# Reading a nanobody interface with a Bacillales exosporium leader peptide

The starting design is a 120-residue nanobody that lays its CDR3 loop alongside a strand of its target, an exosporium leader peptide from Bacillales. All structures and binding effects here are model predictions, not experimental findings.

Target sequence: MAVMMDAITTGIFQVPANNSGGQNDVINILLENPSSKKLTAYLLIEYSTIIDYGVNSPVTPLDPFKITVDAHSTRIHGLSAAFPGSLTDSLYRFLFWGDIDLQEDEEKLSVTILAGTYSTPPSPSPSPKLSFGDASVLFRHENFVKARIQKKEKSEALQCNSITVLKI

Starting nanobody: QVQLQESGGGLVQAGGSLRLSCAASGSTSDINSTDWDRQAPGKQRELVATISNDGSTLYADSVKGRFTISRDNAKNTVYLQMNSLKPEDTAVYYCNAKVFIGPLDYILYWGQGTQVTVSS

Computed backbone of the complex, before any changes:
């Protein structure tokens, strides 16, 4: 039995080179919770190692990430170069659902996606503190569009069946 | 799990001093570092000072020699002593605490901010 769920999505993208001409090696997903309650987003990442926007859409799903965000906090979830595919040589599609949708209100999460480079943290905290620089904004919350996801009956695995553009 | 409350803001004449406090509650032993940021109207938010759990500190160039960040572990409170205040220091000051979950995964807790106004 298939279950359809509403989600928001980046659509298909490729991570650009950094401002220094090298590869970005970290993607930061920032989930901001302005509410007084712990909120949860689920993230599905699909990718393709073949750069062909017309034929080879991101179709290889990873297991979904469950990301909780405490009240009045921002969760920064980093994805490194060890992430499947090369960050700059793959196509991606990120999909979110849960306490996150296209409407920005005080009871829902907002999302921003950045790409940048990881470096040794400066003083005063050398480790495990992240040092994230040379960053570019890939997506702000308002850049997301509506999508629908089909749950496969047996595995809870999710795949995107369609993307519906809601803005304009 | 971490709640932050700023206090100590207000109106002060140029050349004066203020001490801001950031009281932390909840899972305060998990805090790896605490920052003071500020944002003036129409300006980008900027880092003012950082103190890590090992006591190391960093300051923005614009405040070096005038501002001091410190911690009282018994009170779970981080202070920002601001001396020789200038009108350009006028801003909302925010306290932020950083908790690392893993090498690339962390939580930033933020307070509501406290207004500092420096009159000429």
């Amino acid at each position: 039995m298939a279950v359809m769920m509403d989600a928001i999505t980046t659509g298909i993208f490729q991570v650009p080179a950094n401002n220094s001409g090298g590869q970005n090696d970290v993607i930061n997903i920032l989930l901001e919770n302005p509410s007084s309650k712990k909120l949860t987003a689920y993230l599905l990442i699909e990718y393709s190692t073949i750069i062909d926007y017309g034929v080879n859409s991101p179709v290889t799903p990873l297991d979904p990430f469950k990301i909780t965000v405490d009240a009045h906090s921002t969760r920064i979830h980093g994805l490194s170069a060890a992430f499947p595919g090369s960050l700059t040589d793959s196509l991606y599609r990120f999909l979110f659902w849960g306490d996150i949708d296209l409407q920005e209100d005080e009871e829902k999460l907002s999302v921003t996606i950045l790409a940048g480079t990881y470096s040794t943290p400066p003083s005063p905290s050398p480790s495990p503190k992240l040092s994230f620089g040379d960053a570019s904004v890939l997506f702000r919350h308002e850049n997301f569009v509506k999508a629908r996801i089909q749950k496969k009956e047996k595995s809870e695995a999710l795949q995107c069946n369609s993307i519906t553009v809601l803005k304009i | 799990q971490v709640q932050l409350q700023e206090s100590g803001g207000g109106l002060v004449q140029a050349g004066g001093s203020l001490r801001l406090s950031c009281a932390a509650s909840g899972s305060t032993s998990d805090i790896n570092s605490t920052d003071w940021d500020r944002q003036a109207p129409g300006k980008q938010r900027e880092l003012v000072a950082t103190i890590s759990n090992d006591g190391s500190t960093l300051y923005a160039d614009s405040v070096k020699g005038r501002f001091t960040i410190s911690r009282d572990n018994a009170k779970n409170t981080v202070y920002l002593q601001m001396n020789s205040l200038k009108p350009e220091d006028t801003a909302v000051y925010y306290c932020n605490a950083k908790v690392f979950i893993g090498p690339l995964d962390y939580i930033l807790y933020w307070g509501q901010g406290t207004q500092v106004t420096v009159s000429s």

Numbering is sequential along each chain, with no antibody scheme applied. Binder L104, Y106 and L108 form backbone hydrogen bonds with target G78, I76 and T74, respectively. Binder W110 rests against target E32 and H72 to T74, while binder L58 and F100 reach a proline-rich target loop spanning P124 to K129.

Each round makes substitutions in the parent, the best binder so far, and is judged against it.

## CDR2 and the CDR3 side chains near target D70 and R75

Problem 1. Binder I51, in CDR2, has no steady target contact. Binder Y109, in CDR3, hydrogen-bonds to target D70 and packs against D70 and S73. Is I51->V + Y109->W predicted to help or harm binding?

Solution. It harms predicted binding greatly, and the parent stays. The variant has no reliable pose. Tryptophan is bulkier and lacks tyrosine's hydroxyl, which may matter beside target D70, but this round cannot separate the two substitutions.

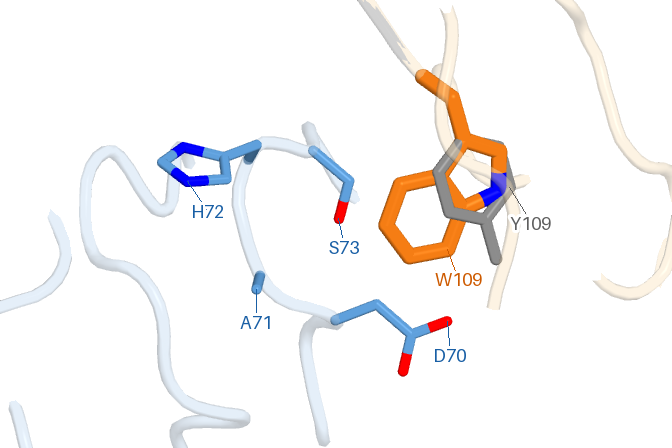
Y109->W laid onto the parent's pose near target D70 to S73, with the old side chain gray, the new one orange and target residues blue. Dashes in these pictures mark polar contacts in a single prediction; a bond that most other predictions lack is treated as absent in the text.

Problem 2. Binder I107, in CDR3, packs against target R75. What is the expected affinity change for I107->A?

Solution. None to speak of, so the parent stays. Alanine only grazes target T74 and R75. Binder F100 and L108 pick up target S127 and I76, respectively, while binder W110 loses target E32. Bulk at 107 appears dispensable, or these shifts compensate for it.

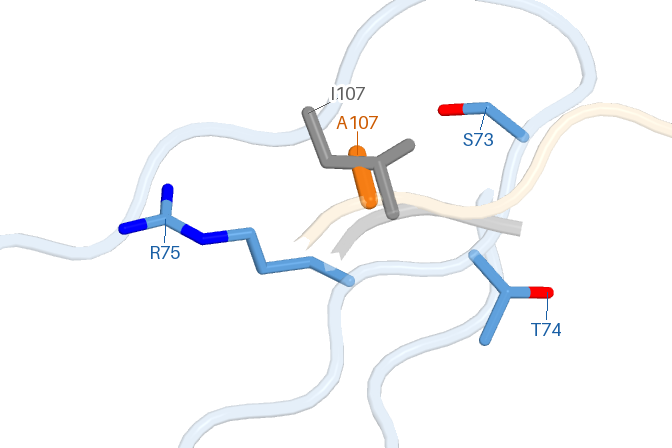
I107->A beside target S73, T74 and R75.

Problem 3. In CDR2, binder S56 has no steady contact and T57 brushes target P124. Which way does predicted affinity move with S56->D + T57->S?

Solution. It stays about level, and neither substitution is kept. Both new residues skim target P126, and binder W110 loses target E32 and H72. Small polar side chains probably offer little to a proline ring.

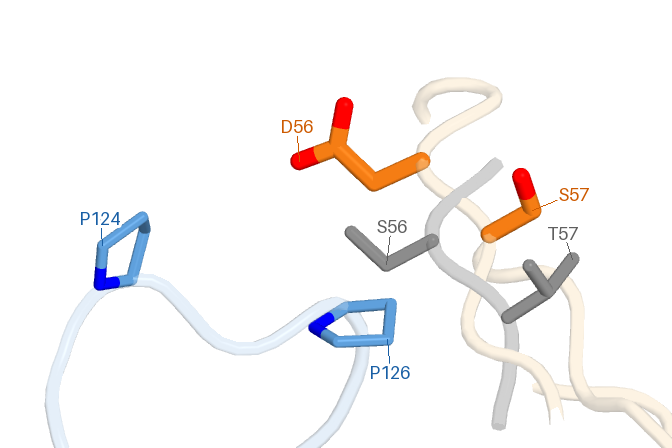
S56->D + T57->S near target P124 and P126.

Problem 4. Binder I107 still rests on target R75. Is I107->L a predicted gain, loss or neutral change for binding?

Solution. Neutral, and the parent stays. Leucine keeps target R75 and adds V69. Binder Q1 gains a hydrogen bond to the backbone of target A71, while binder W110 loses target E32. The site seems to tolerate different aliphatic shapes.

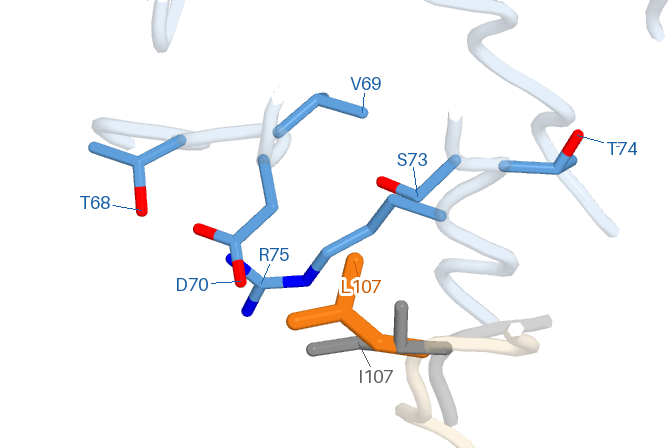
I107->L with target T68 to D70 and S73 to R75.

Problem 5. Binder S56 lacks a steady partner, and binder I107 contacts target R75. Does S56->I + I107->Q help or harm predicted binding?

Solution. It helps, and this variant becomes the parent. I56 packs on target P126, Q107 keeps target R75, and binder W110 loses target E32. A hydrophobic side chain against proline is a plausible source of the gain, though this pair alone cannot assign the credit.

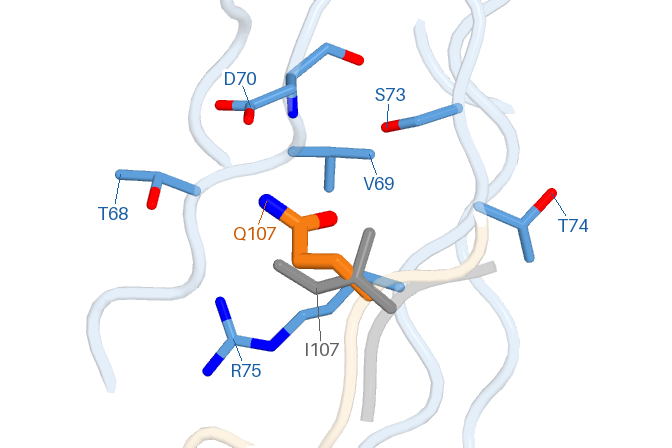
I107->Q with target T68 to D70 and S73 to R75.

## The pairing with target T74 to H77 and its flanks

Problem 6. Binder L108 pairs its backbone with target T74. What affinity change is expected from L108->I?

Solution. An increase, and I108 is carried forward. The backbone bond remains, and the side chain now packs on target I76. Leucine makes that contact in round 2 without a net gain, so isoleucine's beta branching, which favors strand conformations, may also matter.

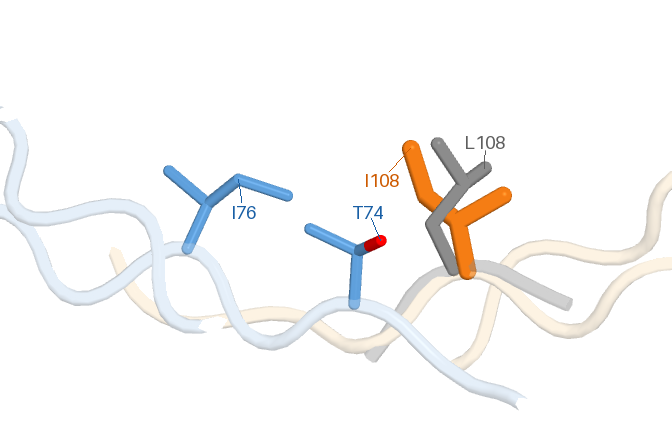
L108->I beside target T74 and I76.

Problem 7. Binder I108 bonds to the backbone of target T74 and packs on target I76. Where does predicted affinity go with I108->A?

Solution. Downward, so I108 stays. Alanine keeps the backbone bond but no longer reaches target I76. The pairing apparently benefits from a hydrophobic side chain bridging the two strands.

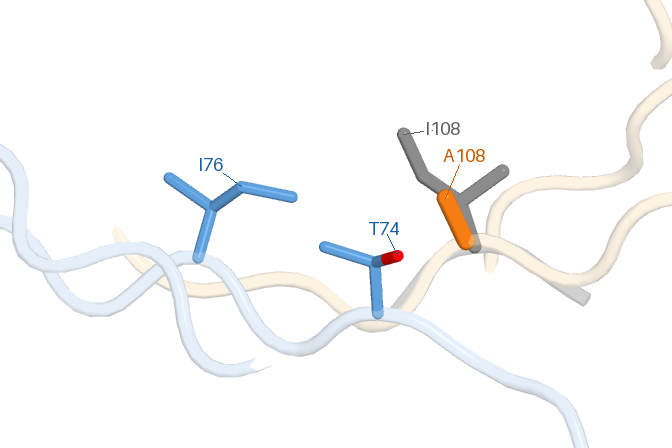
I108->A beside target T74 and I76.

Problem 8. Binder D105 forms a salt bridge with target R75, and both hydrogen-bonds to and packs on target H77. Binder Y106 packs on target I76 and pairs with its backbone. Label D105->G + Y106->S as a predicted gain, loss or neutral change.

Solution. A large loss, and the parent stands. No dependable pose emerges. The pair removes a charge and an aromatic ring while adding backbone flexibility, and any of these could be responsible.

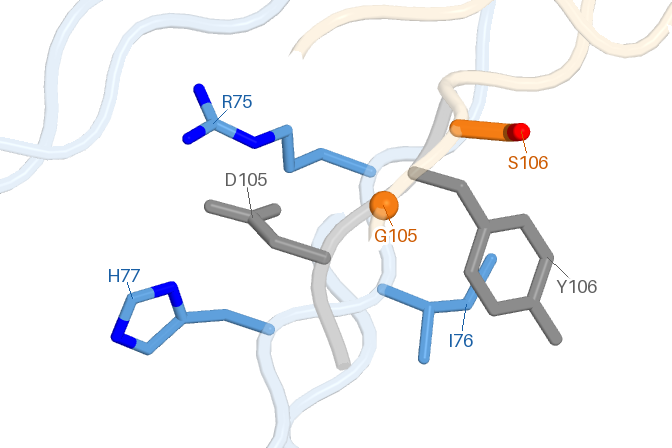
D105->G + Y106->S laid onto the parent's pose beside target R75, I76 and H77.

Problem 9. In the current parent, binder Q107 packs on target D70 and R75 and hydrogen-bonds to target S73 and the D70 backbone. Is Q107->I expected to help or harm binding?

Solution. It helps predicted binding, giving a new parent. Isoleucine retains only target R75. Binder W110 gains target N33 and P34 but loses packing on T74, and binder I101 leaves target R75. Glutamine's hydrogen bonds may not repay the cost of shedding water. This reversal also suggests that I56 drives the gain in round 5.

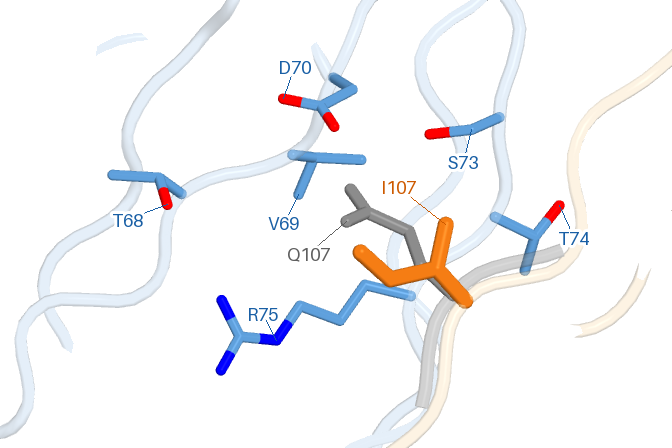
Q107->I with target T68 to D70 and S73 to R75.

Problem 10. Binder Y106 meets target I76 through both backbone bonding and packing. What is the expected affinity change for Y106->F?

Solution. A decrease, so tyrosine stays. Phenylalanine keeps both interactions, and the contacts do not explain why losing the hydroxyl matters.

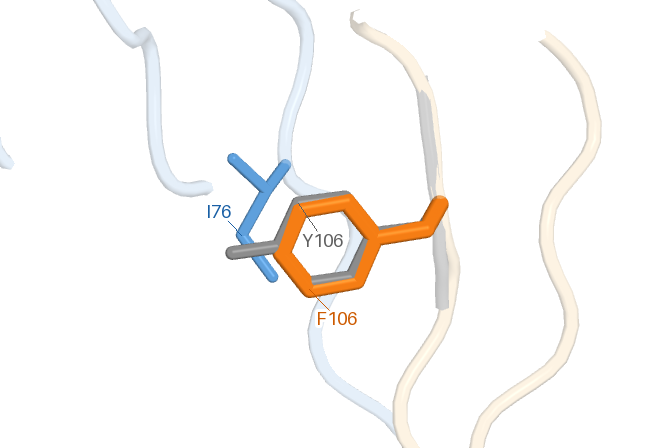
Y106->F beside target I76.

Problem 11. Binder I108 lies against target I76 and pairs with the backbone of target T74. In which direction does I108->H move predicted affinity?

Solution. Sharply downward, and the parent is kept. The backbone bond survives, but packing on target I76 disappears, and binder W110 loses target E32, N33 and P34. A polar ring probably suits this hydrophobic spot poorly and disturbs the neighboring contacts, which would explain a larger penalty than alanine's.

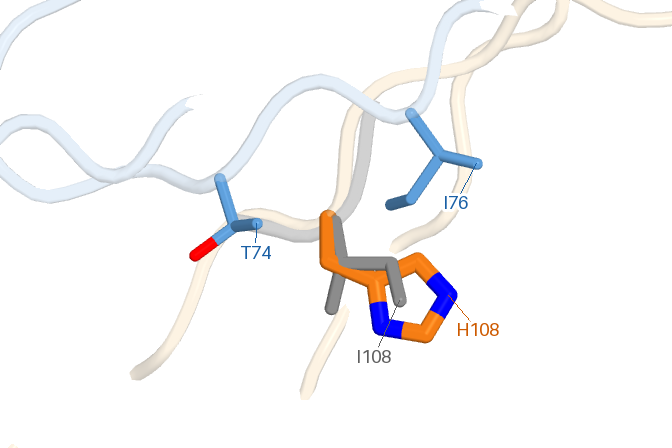
I108->H beside target T74 and I76.

Problem 12. Binder Y109 hydrogen-bonds to target D70 and lies against D70 and S73. Is Y109->T a gain, a loss or neutral for predicted binding?

Solution. A large loss, so Y109 stays. The model finds no convincing placement for the variant. Threonine has a hydroxyl but is probably too short to replace tyrosine's reach and flat packing surface.

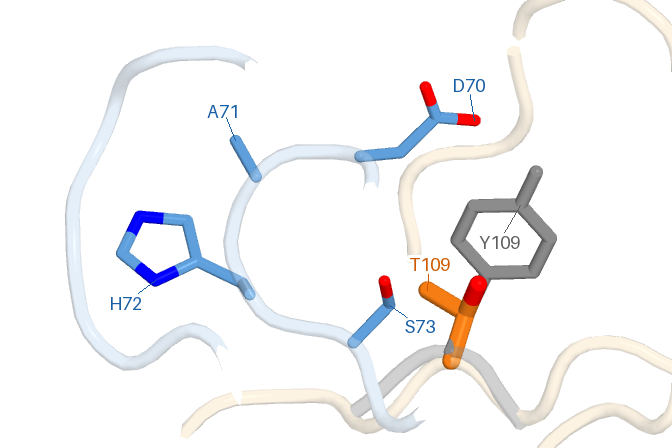
Y109->T laid onto the parent's pose near target D70 to S73.

## CDR3 contacts across the target's strands and loops

Problem 13. Binder L104 pairs with the backbone of target G78 and packs on target G78, S80 and Y118. Does L104->V help or harm modelled binding?

Solution. It harms it, and leucine stays. Valine keeps the backbone bond and touches target G78 and Y118 but misses S80, while binder W110 regains packing on target T74. Leucine's extra length likely fills the space beside the target's glycine better.

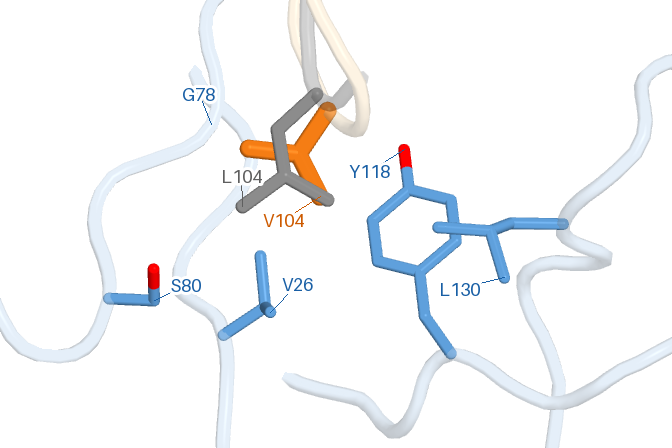
L104->V among target V26, G78, S80, Y118 and L130.

Problem 14. Binder I107 again packs only on target R75. What affinity change is expected with I107->H?

Solution. A decrease, leaving the parent in place. Histidine touches target V69, D70 and R75 and hydrogen-bonds to the D70 backbone. Binder I101 regains target R75, and binder W110 trades packing on target P34 for T74. As with glutamine, added polar contacts seem not to pay for the partial burial of a polar group.

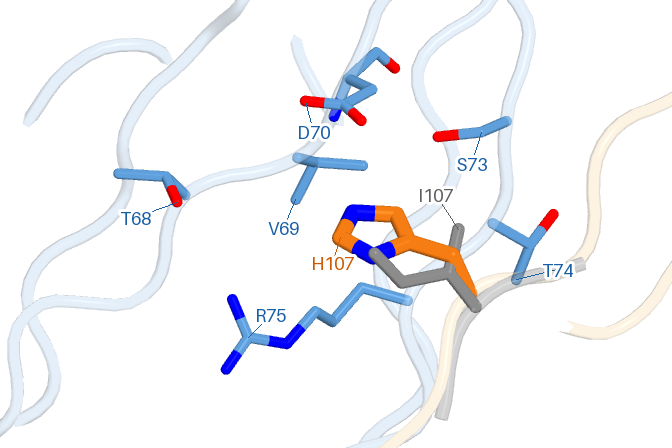
I107->H with target T68 to D70 and S73 to R75.

Problem 15. Binder D105 holds a salt bridge to target R75 and a hydrogen bond and packing contact with target H77. Which way does predicted affinity move with D105->N?

Solution. Steeply downward, so aspartate stays. The variant cannot be placed with confidence. Asparagine is nearly the same size but uncharged, which points to the salt bridge as an anchor. Losing that charge could also account for round 8.

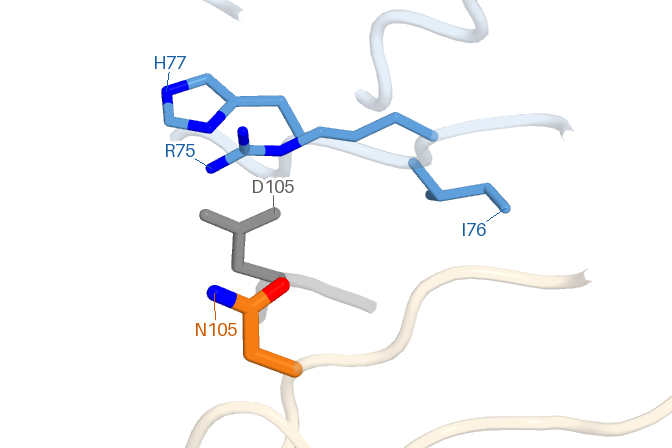
D105->N laid onto the parent's pose beside target R75, I76 and H77.

Problem 16. Binder Y109 covers target D70 and S73 and hydrogen-bonds to the former. Label Y109->I as a predicted gain, loss or neutral change.

Solution. A large loss, again without a trustworthy pose, and the parent stays. Neither hydrophobic bulk here nor threonine's hydroxyl is enough, suggesting that the site needs tyrosine's ring and hydroxyl together.

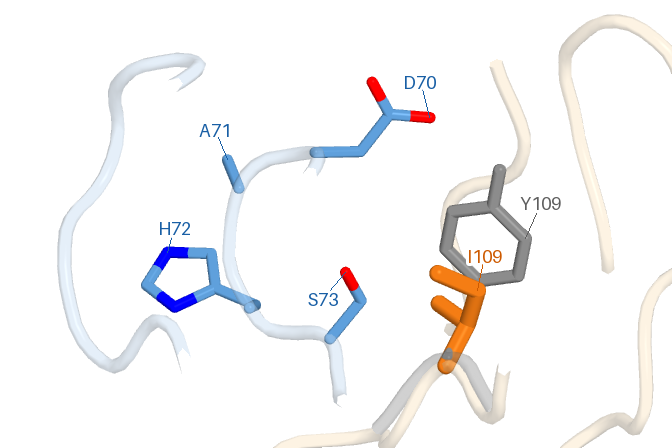
Y109->I laid onto the parent's pose near target D70 to S73.

Problem 17. Binder F100, in CDR3, packs on target K129. Is F100->W predicted to help or harm binding?

Solution. Neither, really, and F100 stays. Tryptophan makes the same contact. Either ring can presumably lie along the lysine's hydrocarbon chain, with no benefit from extra area.

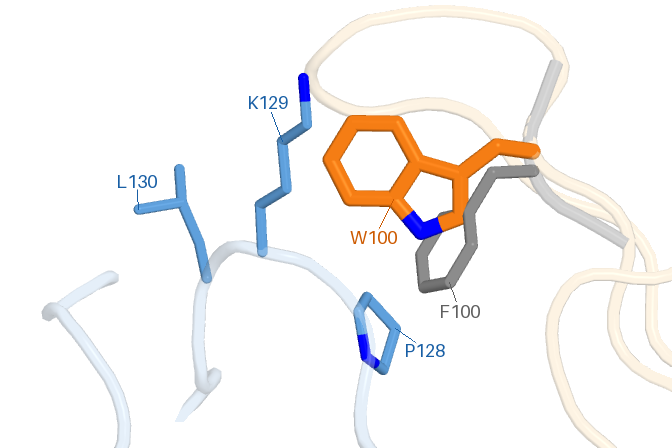
F100->W near target P128, K129 and L130.

## What the target wants from a binder

The best design is the parent from round 9, carrying S56->I + L108->I. Its predicted binding is far better than the start's, and its modelled interface is moderately confident.

Final nanobody: QVQLQESGGGLVQAGGSLRLSCAASGSTSDINSTDWDRQAPGKQRELVATISNDGITLYADSVKGRFTISRDNAKNTVYLQMNSLKPEDTAVYYCNAKVFIGPLDYIIYWGQGTQVTVSS

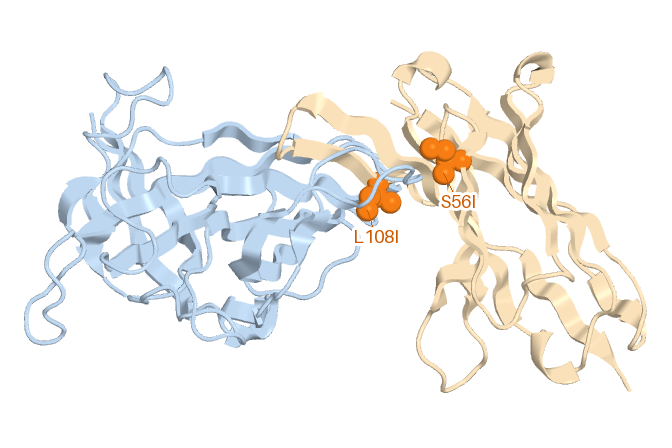
The whole final complex, with the target pale blue, the binder pale orange and side chains that differ from the start as orange spheres.

The predictions favor a CDR3 that pairs its backbone with target T74, I76 and G78, anchored by aspartate at binder 105 against target R75 and H77 and tyrosine at binder 109 against target D70 and S73. They favor leucine at binder 104 to span target G78, S80 and Y118, with tyrosine at 106 and isoleucine at 108 against target I76.

At the edges, binder I56 joins T50, S52 and L58 on target P126 and also covers target P124 and S125, so a hydrophobic side chain appears useful there. Binder W110, never itself varied, rests on target E32 to P34 and bonds to H72 and T74. Binder 107 tolerates alanine, leucine or isoleucine, and binder 100 accepts phenylalanine or tryptophan.

The predictions argue against removing the charge at binder 105, replacing either tyrosine, shortening 104 or 108, and placing glutamine or histidine at 107 or histidine at 108, even when a substitution adds contacts.